User: What is the target, and where does the binder sit?

Advisor: It is an osmotic signal transduction related protein from Synechococcus, possibly a single domain of it. The site spans helices and loops, with nonpolar side chains alongside aspartates and lysines.

User: Here is the target sequence: MMLTNDLITSENVSKDLLKAIYDAAFMETAWDDDGDLKINEDIGCSVFISDNQEKITFLRVFRFEEGVSRADRLEFVNRINDKYSFVRAMLTTYDTLAFDHDLFIKGGISKKNLVLATRFFLSIPLDAINDCGEELVA

And here is the starting minibinder, 70 residues long: SEEQRRFIIEVAAEIAVETAFDQLGLNGPESFSDASLAAKASSPEFRAFLRERLSRNFSEEDVDEILAMI

In silico complex, binder last:
């Protein structure tokens, strides 16, 4: 074991460690059907560890209302990115709305910072949607 | 491994106390290694709060081990 008590690093990160941190922070978690970690707080998100273990990604996907044009979807995504930080909004290859955040951990991050970053991520998508075009999202 | 499991239990204990302090407005310390801090976290009311919250996510055996770290 190569980490200190305070840090999550590329060397110690695992789905089990992350789940234990969220569980201990009294957050509701689950494993999805593919064995990936989900946070079932607020709007919810998936939590992924990159293949090279250098970052953790938070991801939440929404659907657009039927009939919203691709041009309107792209303009909406741009409004979100222009107005909000911390998250990236995008139109996916499946024409859905995704919010994500990549948290770089290679240098180490505290366990408290993981929880705070996750809660902050969870707080943004609905505000962004409501502010930039609630009528576009299903 | 037992080493990995024990590490996870230690992590859970640390985070649970920190989270509970934040939620209860106590703004306490972030570490269990300080004996005076462990004494502050020993109150029956605080430990009952922790047990209730941890039991939602951990087995009874794991909760016992987590609380034993505090």
């Amino acid at each position: 074991m190569m980490l200190t008590n305070d840090l999550i690093t590329s060397e110690n990160v695992s789905k089990d460690l992350l789940k234990a941190i969220y569980d201990a922070a009294f957050m509701e978690t689950a494993w999805d059907d593919d064995g990936d970690l989900k946070i079932n707080e607020d709007i919810g998100c998936s939590v992924f560890i990159s293949d090279n273990q250098e970052k953790i990604t938070f991801l939440r996907v929404f659907r657009f209302e039927e009939g919203v044009s691709r041009a309107d979807r792209l303009e909406f995504v741009n409004r979100i990115n222009d107005k909000y930080s911390f998250v990236r909004a995008m139109l996916t290859t499946y024409d859905t709305l995704a919010f994500d955040h990549d948290l770089f951990i290679k240098g180490g991050i505290s366990k408290k910072n993981l929880v705070l970053a996750t809660r902050f991520f969870l707080s943004i998508p609905l505000d962004a949607i409501n502010d930039c075009g609630e009528e576009l999202v299903a | 491994s037992e080493e990995q499991r024990r590490f996870i239990i230690e992590v859970a204990a640390e985070i649970a106390v920190e989270t509970a302090f934040d939620q209860l407005g106590l703004n306490g310390p972030e570490s269990f290694s300080d004996a005076s801090l462990a004494a502050k976290a020993s109150s029956p009311e605080f430990r009952a709060f922790l047990r209730e919250r941890l039991s939602r996510n951990f087995s009874e055996e794991d909760v016992d081990e987590i609380l034993a770290m505090i």

How do they meet?

Advisor: All structures and outcomes here are computed rather than measured, with effects on binding inferred from how the modelled interfaces score. The binder's helix 1 runs along the target's Leu17, Ile21, Ala24, Ala25 and Phe26, forming salt bridges with its Lys111 and Lys112. Helix 3 and the following loop meet the target around Asp23, Phe26 and Met27.

User: What happens with A16M and E18Q?

Advisor: The modelled interface deteriorates sharply. In helix 1, binder Ala16 lay against target Phe26, and binder Glu18 against target Lys112. The mutant cannot be placed reliably, so crowding by methionine is only a possibility. The start remains the running best.

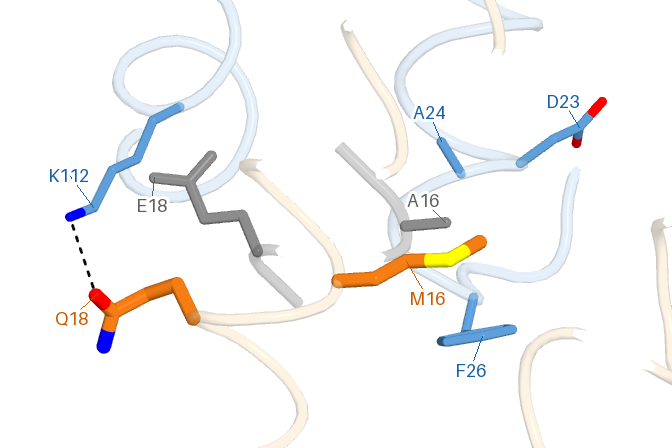
A16M and E18Q near target Asp23, Ala24, Phe26 and Lys112, with old side chains gray, new ones orange and target residues blue. These views use one predicted model apiece and draw its polar contacts as dashes; only those that persist from model to model count as bonds in the text.

User: And R53Y?

Advisor: It scores far below the start. Arg53, in binder helix 3, rested on target Phe26, whereas tyrosine yields no convincing docking. A rigid ring may not fit where the flexible arginine does.

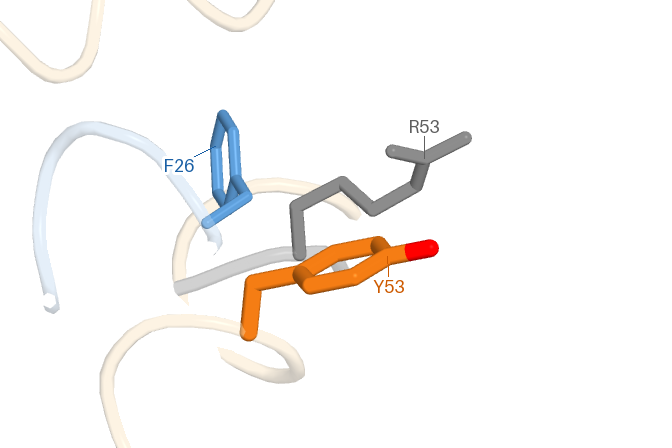
R53Y beside target Phe26.

User: What about V11A with F49Y?

Advisor: The modelled interface improves greatly, making this the running best. In helix 1, Val11 touched target Leu17, Ile21 and Lys111; alanine keeps only Lys111. In helix 3, Phe49 grazed target Phe26, and tyrosine has no lasting contact. Binder Phe7 gains target Asn12 and binder Phe58 gains target Ala20, while binder Ala16 leaves Phe26. A smaller residue 11 may let the binder settle differently, but neither mutation is tested alone.

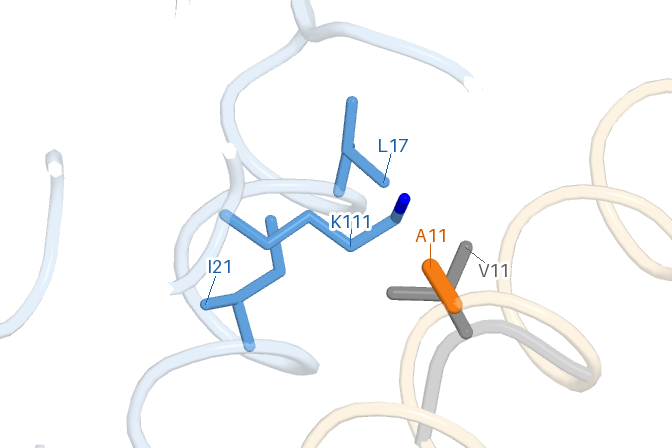
V11A with target Leu17, Ile21 and Lys111.

User: On that background, how do I8H and R53L fare?

Advisor: They are far inferior by the score. Ile8 in helix 1 lay on target Asp16 and Leu17, and binder Arg53 on target Phe26. No dependable arrangement emerges, and either the more polar histidine or the shorter leucine could be responsible.

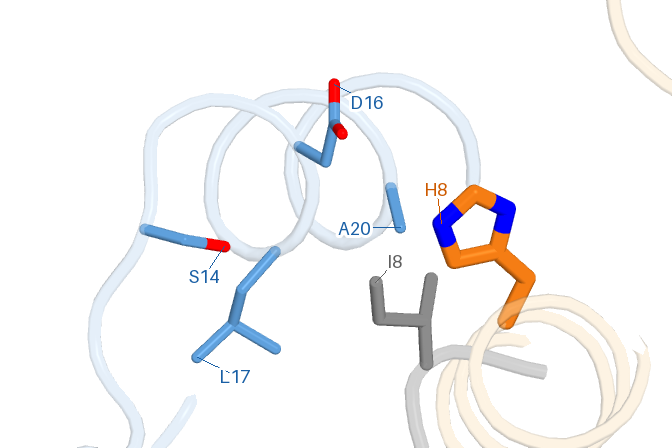
I8H among target Ser14, Asp16, Leu17 and Ala20.

User: What do R56K and M69A do?

Advisor: This mutant scores above the running best and replaces it. Neither arginine nor lysine at 56, in helix 3, holds a target contact. Met69 in helix 4 brushed target Leu3, while alanine has no regular partner. Binder Gln23 also leaves target Phe26. These contacts do not explain the gain.

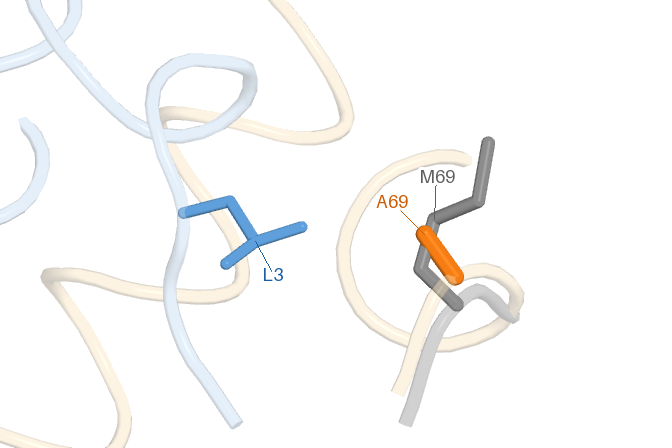
M69A near target Leu3.

User: How about L54Y?

Advisor: It falls far below the running best in score. Leu54 in helix 3 nestled against target Ala24 and Phe26. With tyrosine the binder's placement is uncertain, perhaps because the ring is too bulky there.

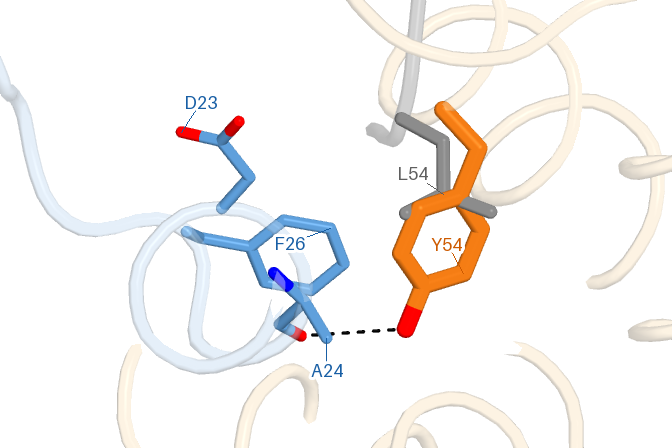
L54Y with target Asp23, Ala24 and Phe26.

User: And F58Q?

Advisor: The modelled interface deteriorates. Phe58, in the binder's loop after helix 3, covered target Ala20, Asp23 and Ala24, but glutamine reaches only Asp23. The alanines' methyl groups probably suit a broad nonpolar ring better than an amide.

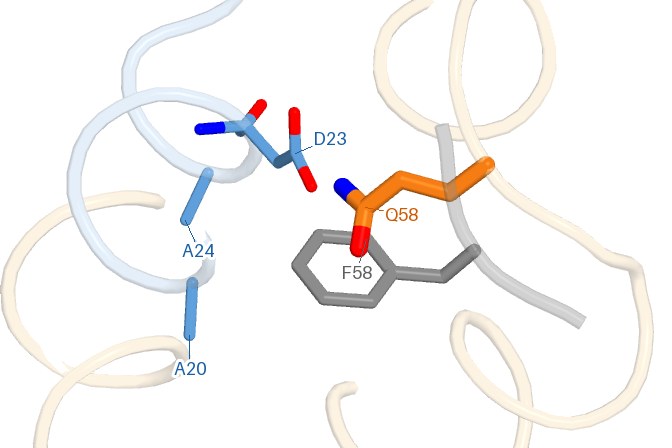
F58Q beside target Ala20, Asp23 and Ala24.

User: What comes of E3A plus N57R?

Advisor: By the score, the pair is much inferior. Position 3 in helix 1 has no consistent target partner either way. Asn57 in helix 3 hydrogen-bonded to the target backbone at Asp23 and Met27. Arginine bonds at Phe26 and Met27 instead, while touching Asp23 and Phe26. The shorter amide may match this backbone better, though E3A could contribute.

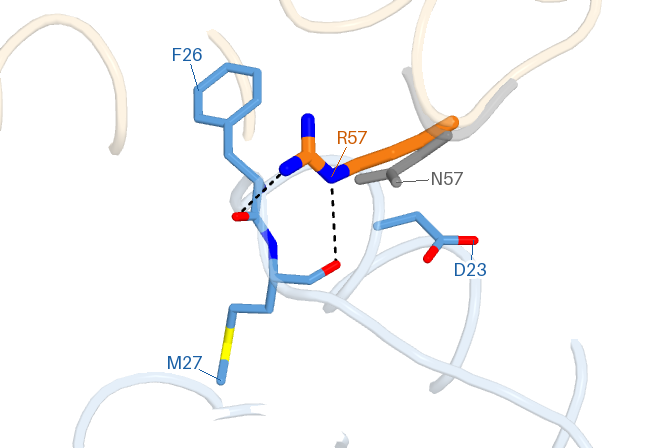
N57R with target Asp23, Phe26 and Met27.

User: What about I8V and N57S?

Advisor: The mutant scores far lower. Binder Val8 keeps target Leu17 but loses Asp16. Binder Ser57 still touches target Asp23, without asparagine's backbone hydrogen bonds. Both side chains may be too short, but their effects cannot be separated.

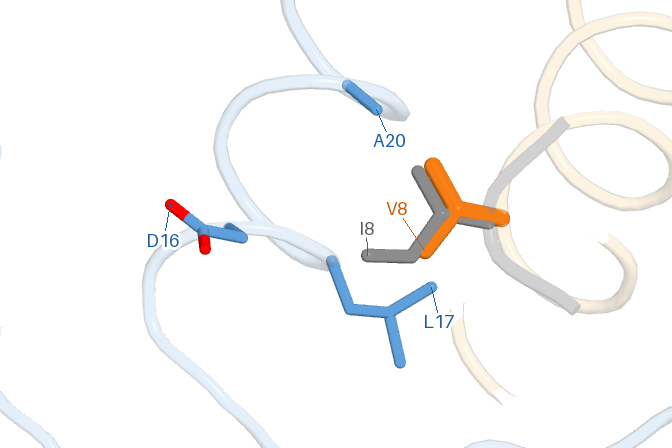
I8V near target Asp16, Leu17 and Ala20.

User: How does F7L with A11Q compare?

Advisor: The modelled interface deteriorates greatly. Phe7 in helix 1 lay on target Asn12 and Leu17; leucine meets target Asn5 instead. Binder Gln11 retains target Lys111 and hydrogen-bonds to the Asn5 backbone, while binder Phe58 loses target Ala20. The new bond apparently cannot make up for the lost packing.

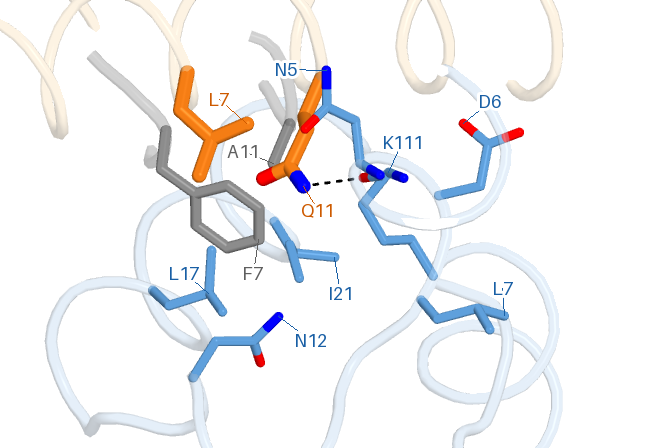
F7L and A11Q among target Asn5, Asn12, Leu17 and Lys111.

User: And F58K?

Advisor: It scores far below the running best. Lysine forms a salt bridge with target Asp23 but gives up the ring's contacts with target Ala20 and Ala24. Binder Asn57 also loses its hydrogen bond to the Asp23 backbone. Charge pairing seems a poor substitute for covering this patch.

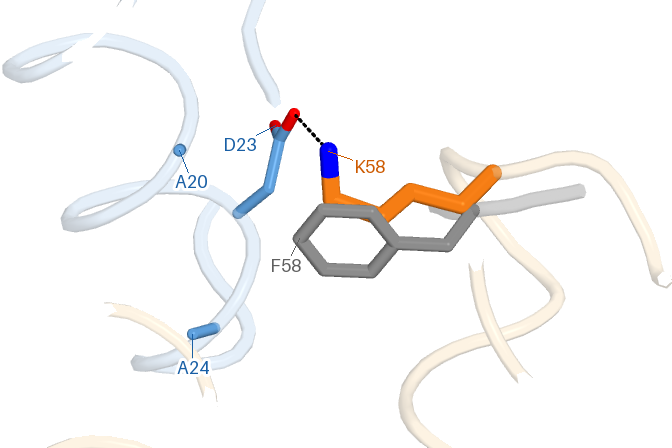
F58K with target Ala20, Asp23 and Ala24.

User: What happens with I8L and L54E?

Advisor: This mutant is far inferior by the score, with no trustworthy docking. Glutamate puts a charge where binder Leu54 met the nonpolar target Ala24 and Phe26, a plausible cost. The altered branching at binder position 8, beside target Asp16 and Leu17, may matter too.

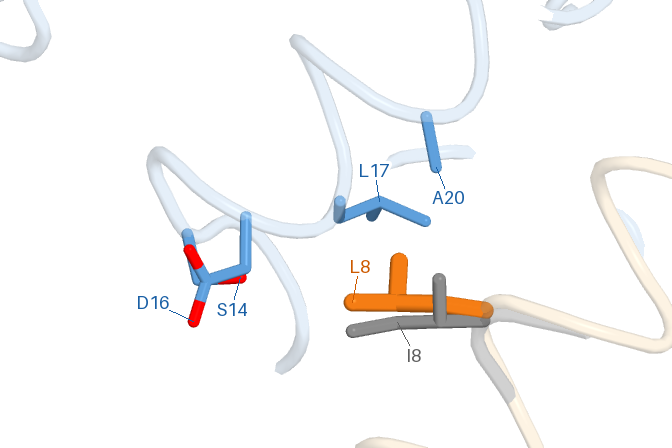
I8L, with the mutant laid onto the earlier design's pose, near target Ser14, Asp16, Leu17 and Ala20.

User: What about I15L with D22L?

Advisor: The modelled interface deteriorates severely. In helix 1, Ile15 sat among target Ile21, Ala24, Lys111 and Lys112, and binder Asp22 formed a salt bridge with Lys112. The leucines reshape the first position and remove the second's charge; without a reliable complex, the cause stays open.

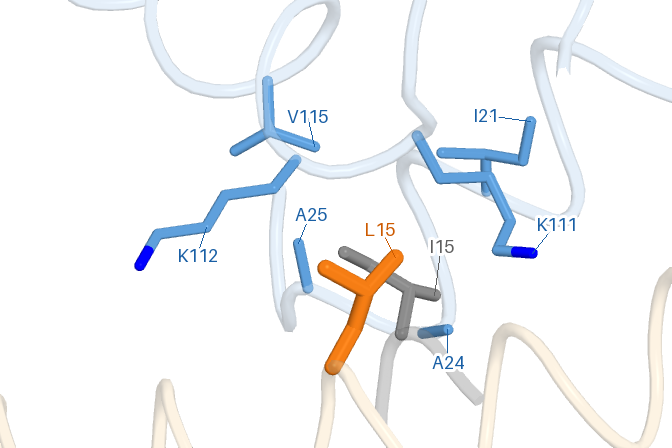
I15L among target Ile21, Ala24, Ala25, Lys111 and Lys112.

User: How does F58I fare?

Advisor: It scores far lower. Of the ring's target partners, isoleucine keeps only Asp23. Binder Asn57 loses its packing and hydrogen bond with that residue, although binder Ala16 gains target Ala24. Together with glutamine and lysine, this suggests that the ring's shape matters beyond being nonpolar.

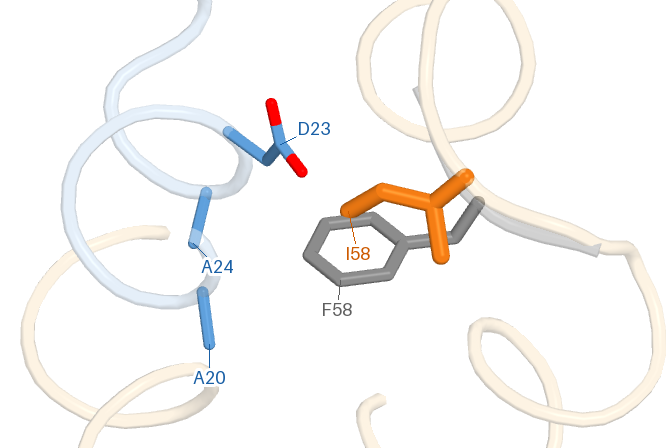
F58I beside target Ala20, Asp23 and Ala24.

User: And A11D with A12I?

Advisor: The pair is much inferior by the score. In helix 1, Ala11 touched target Lys111, and binder Ala12 skimmed target Ala20 and Ala24. The mutant finds no well-defined position, possibly because this face has little room for added charge or bulk.

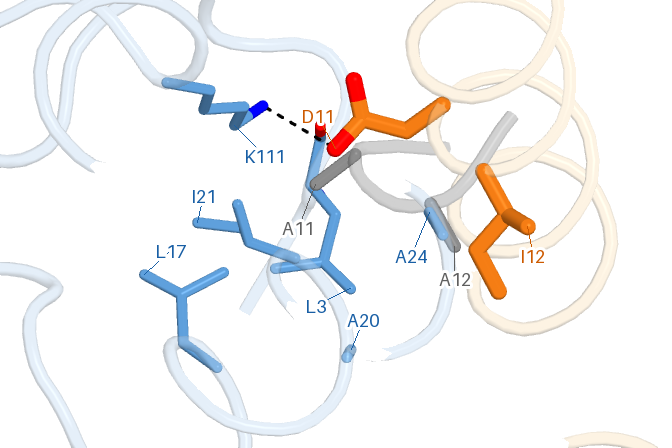
A11D and A12I near target Leu17, Ala20, Ile21, Ala24 and Lys111.

User: What do E18D and D22P do?

Advisor: The modelled interface deteriorates sharply. Binder Glu18 only grazed target Lys112, and Asp18 now forms a salt bridge with it, but binder Pro22 loses the bridge Asp22 made. Binder Gln23 regains target Phe26. Proline may also distort helix 1, as it lacks a backbone amide hydrogen.

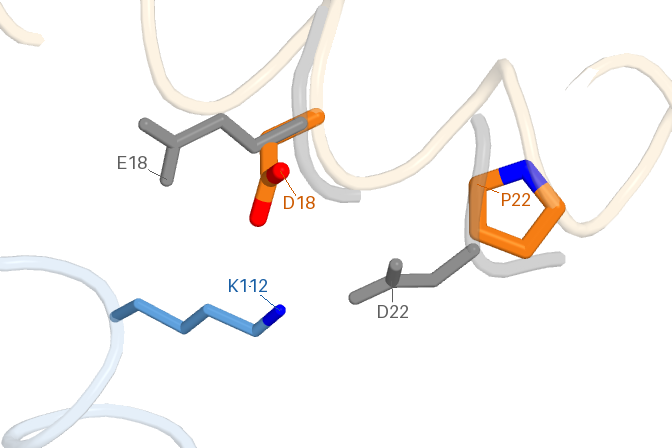
E18D and D22P beside target Lys112.

User: How about I15V?

Advisor: It is superior by the score and becomes the running best. Valine keeps target Ile21, Ala24 and Lys111, and trades Lys112 for Ala25. It branches like isoleucine but is one carbon smaller, which may fit this spot more comfortably.

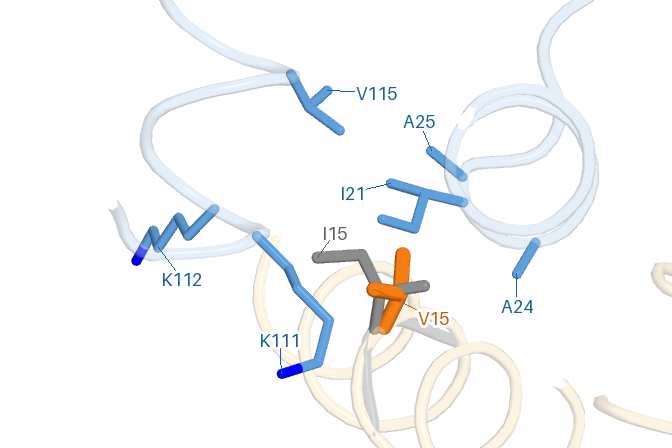
I15V among target Ile21, Ala24, Ala25, Lys111 and Lys112.

User: What comes of A12P and D22I?

Advisor: The mutant scores far below the new running best and has no credible placement. Proline could bend helix 1 where Ala12 lightly met target Ala20 and Ala24, and isoleucine cannot replace the salt bridge from binder Asp22 to target Lys112. Either might account for it.

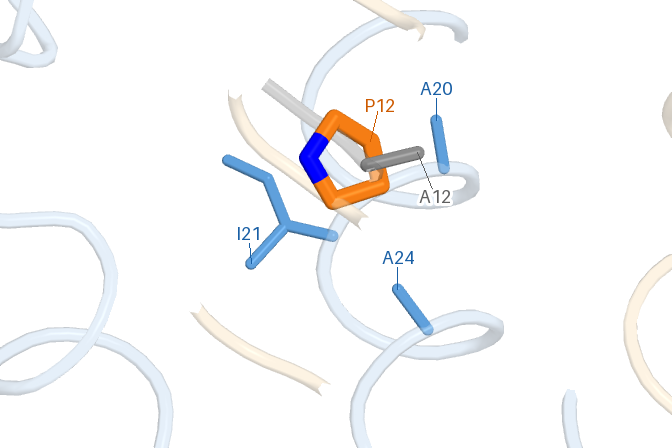
A12P near target Ala20, Ile21 and Ala24.

User: And D22E?

Advisor: The score is essentially unchanged, so the running best keeps Asp22. Glutamate preserves the salt bridge with target Lys112, suggesting that the flexible lysine accommodates either length of acid.

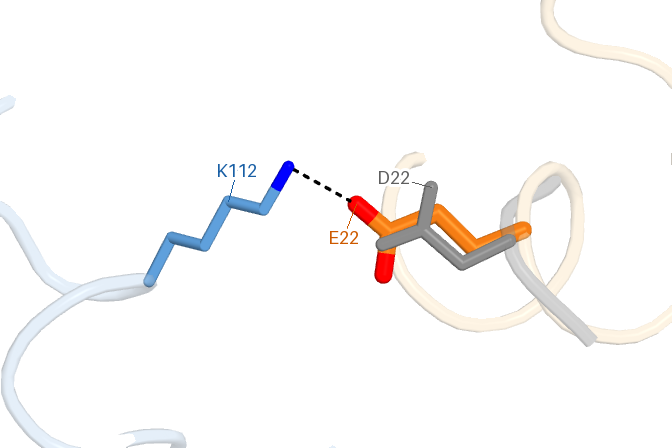
D22E beside target Lys112.

User: Which design is best overall?

Advisor: The one carrying V11A, I15V, F49Y, R56K and M69A, which scores far above the start and has a confidently predicted interface.

Its sequence is: SEEQRRFIIEAAAEVAVETAFDQLGLNGPESFSDASLAAKASSPEFRAYLRERLSKNFSEEDVDEILAAI

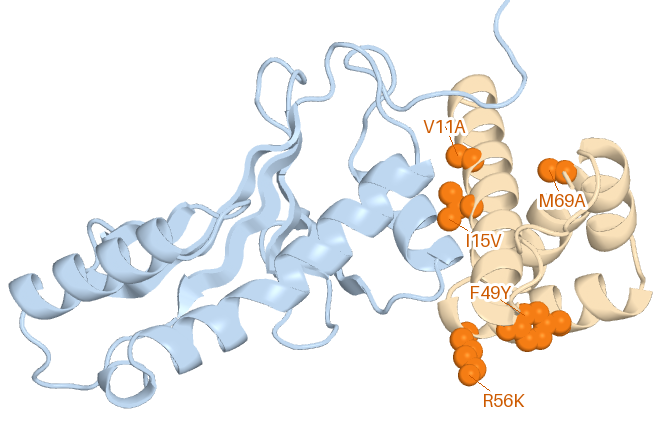
The whole final complex, with the target pale blue, the binder pale orange and side chains that differ from the start as orange spheres.

User: What does this target want from a binder?

Advisor: Along helix 1, the predictions favor nonpolar Phe7 and Ile8 over target Leu17, a small alanine at 11, and valine at 15 against target Ile21, Ala24, Ala25 and Lys111. Binder Thr19 meets target Ala25 and Phe26, and binder Glu14 pairs with target Lys111, though neither is varied. Either acid at binder position 22 suits target Lys112.

From helix 3 and its loop, they favor Arg53 and Leu54 against target Phe26, asparagine at 57 bonding to the target backbone at Asp23 and Met27, and phenylalanine at 58 across target Ala20, Asp23 and Ala24.

Single mutations argue against tyrosine at binder position 53 or 54 and against giving up the ring at 58, even for a salt bridge. Paired mutations argue, less decisively, against proline in helix 1, bulk or charge at 11 and 12, replacing Ile8 or Asn57, and removing the acid at 22.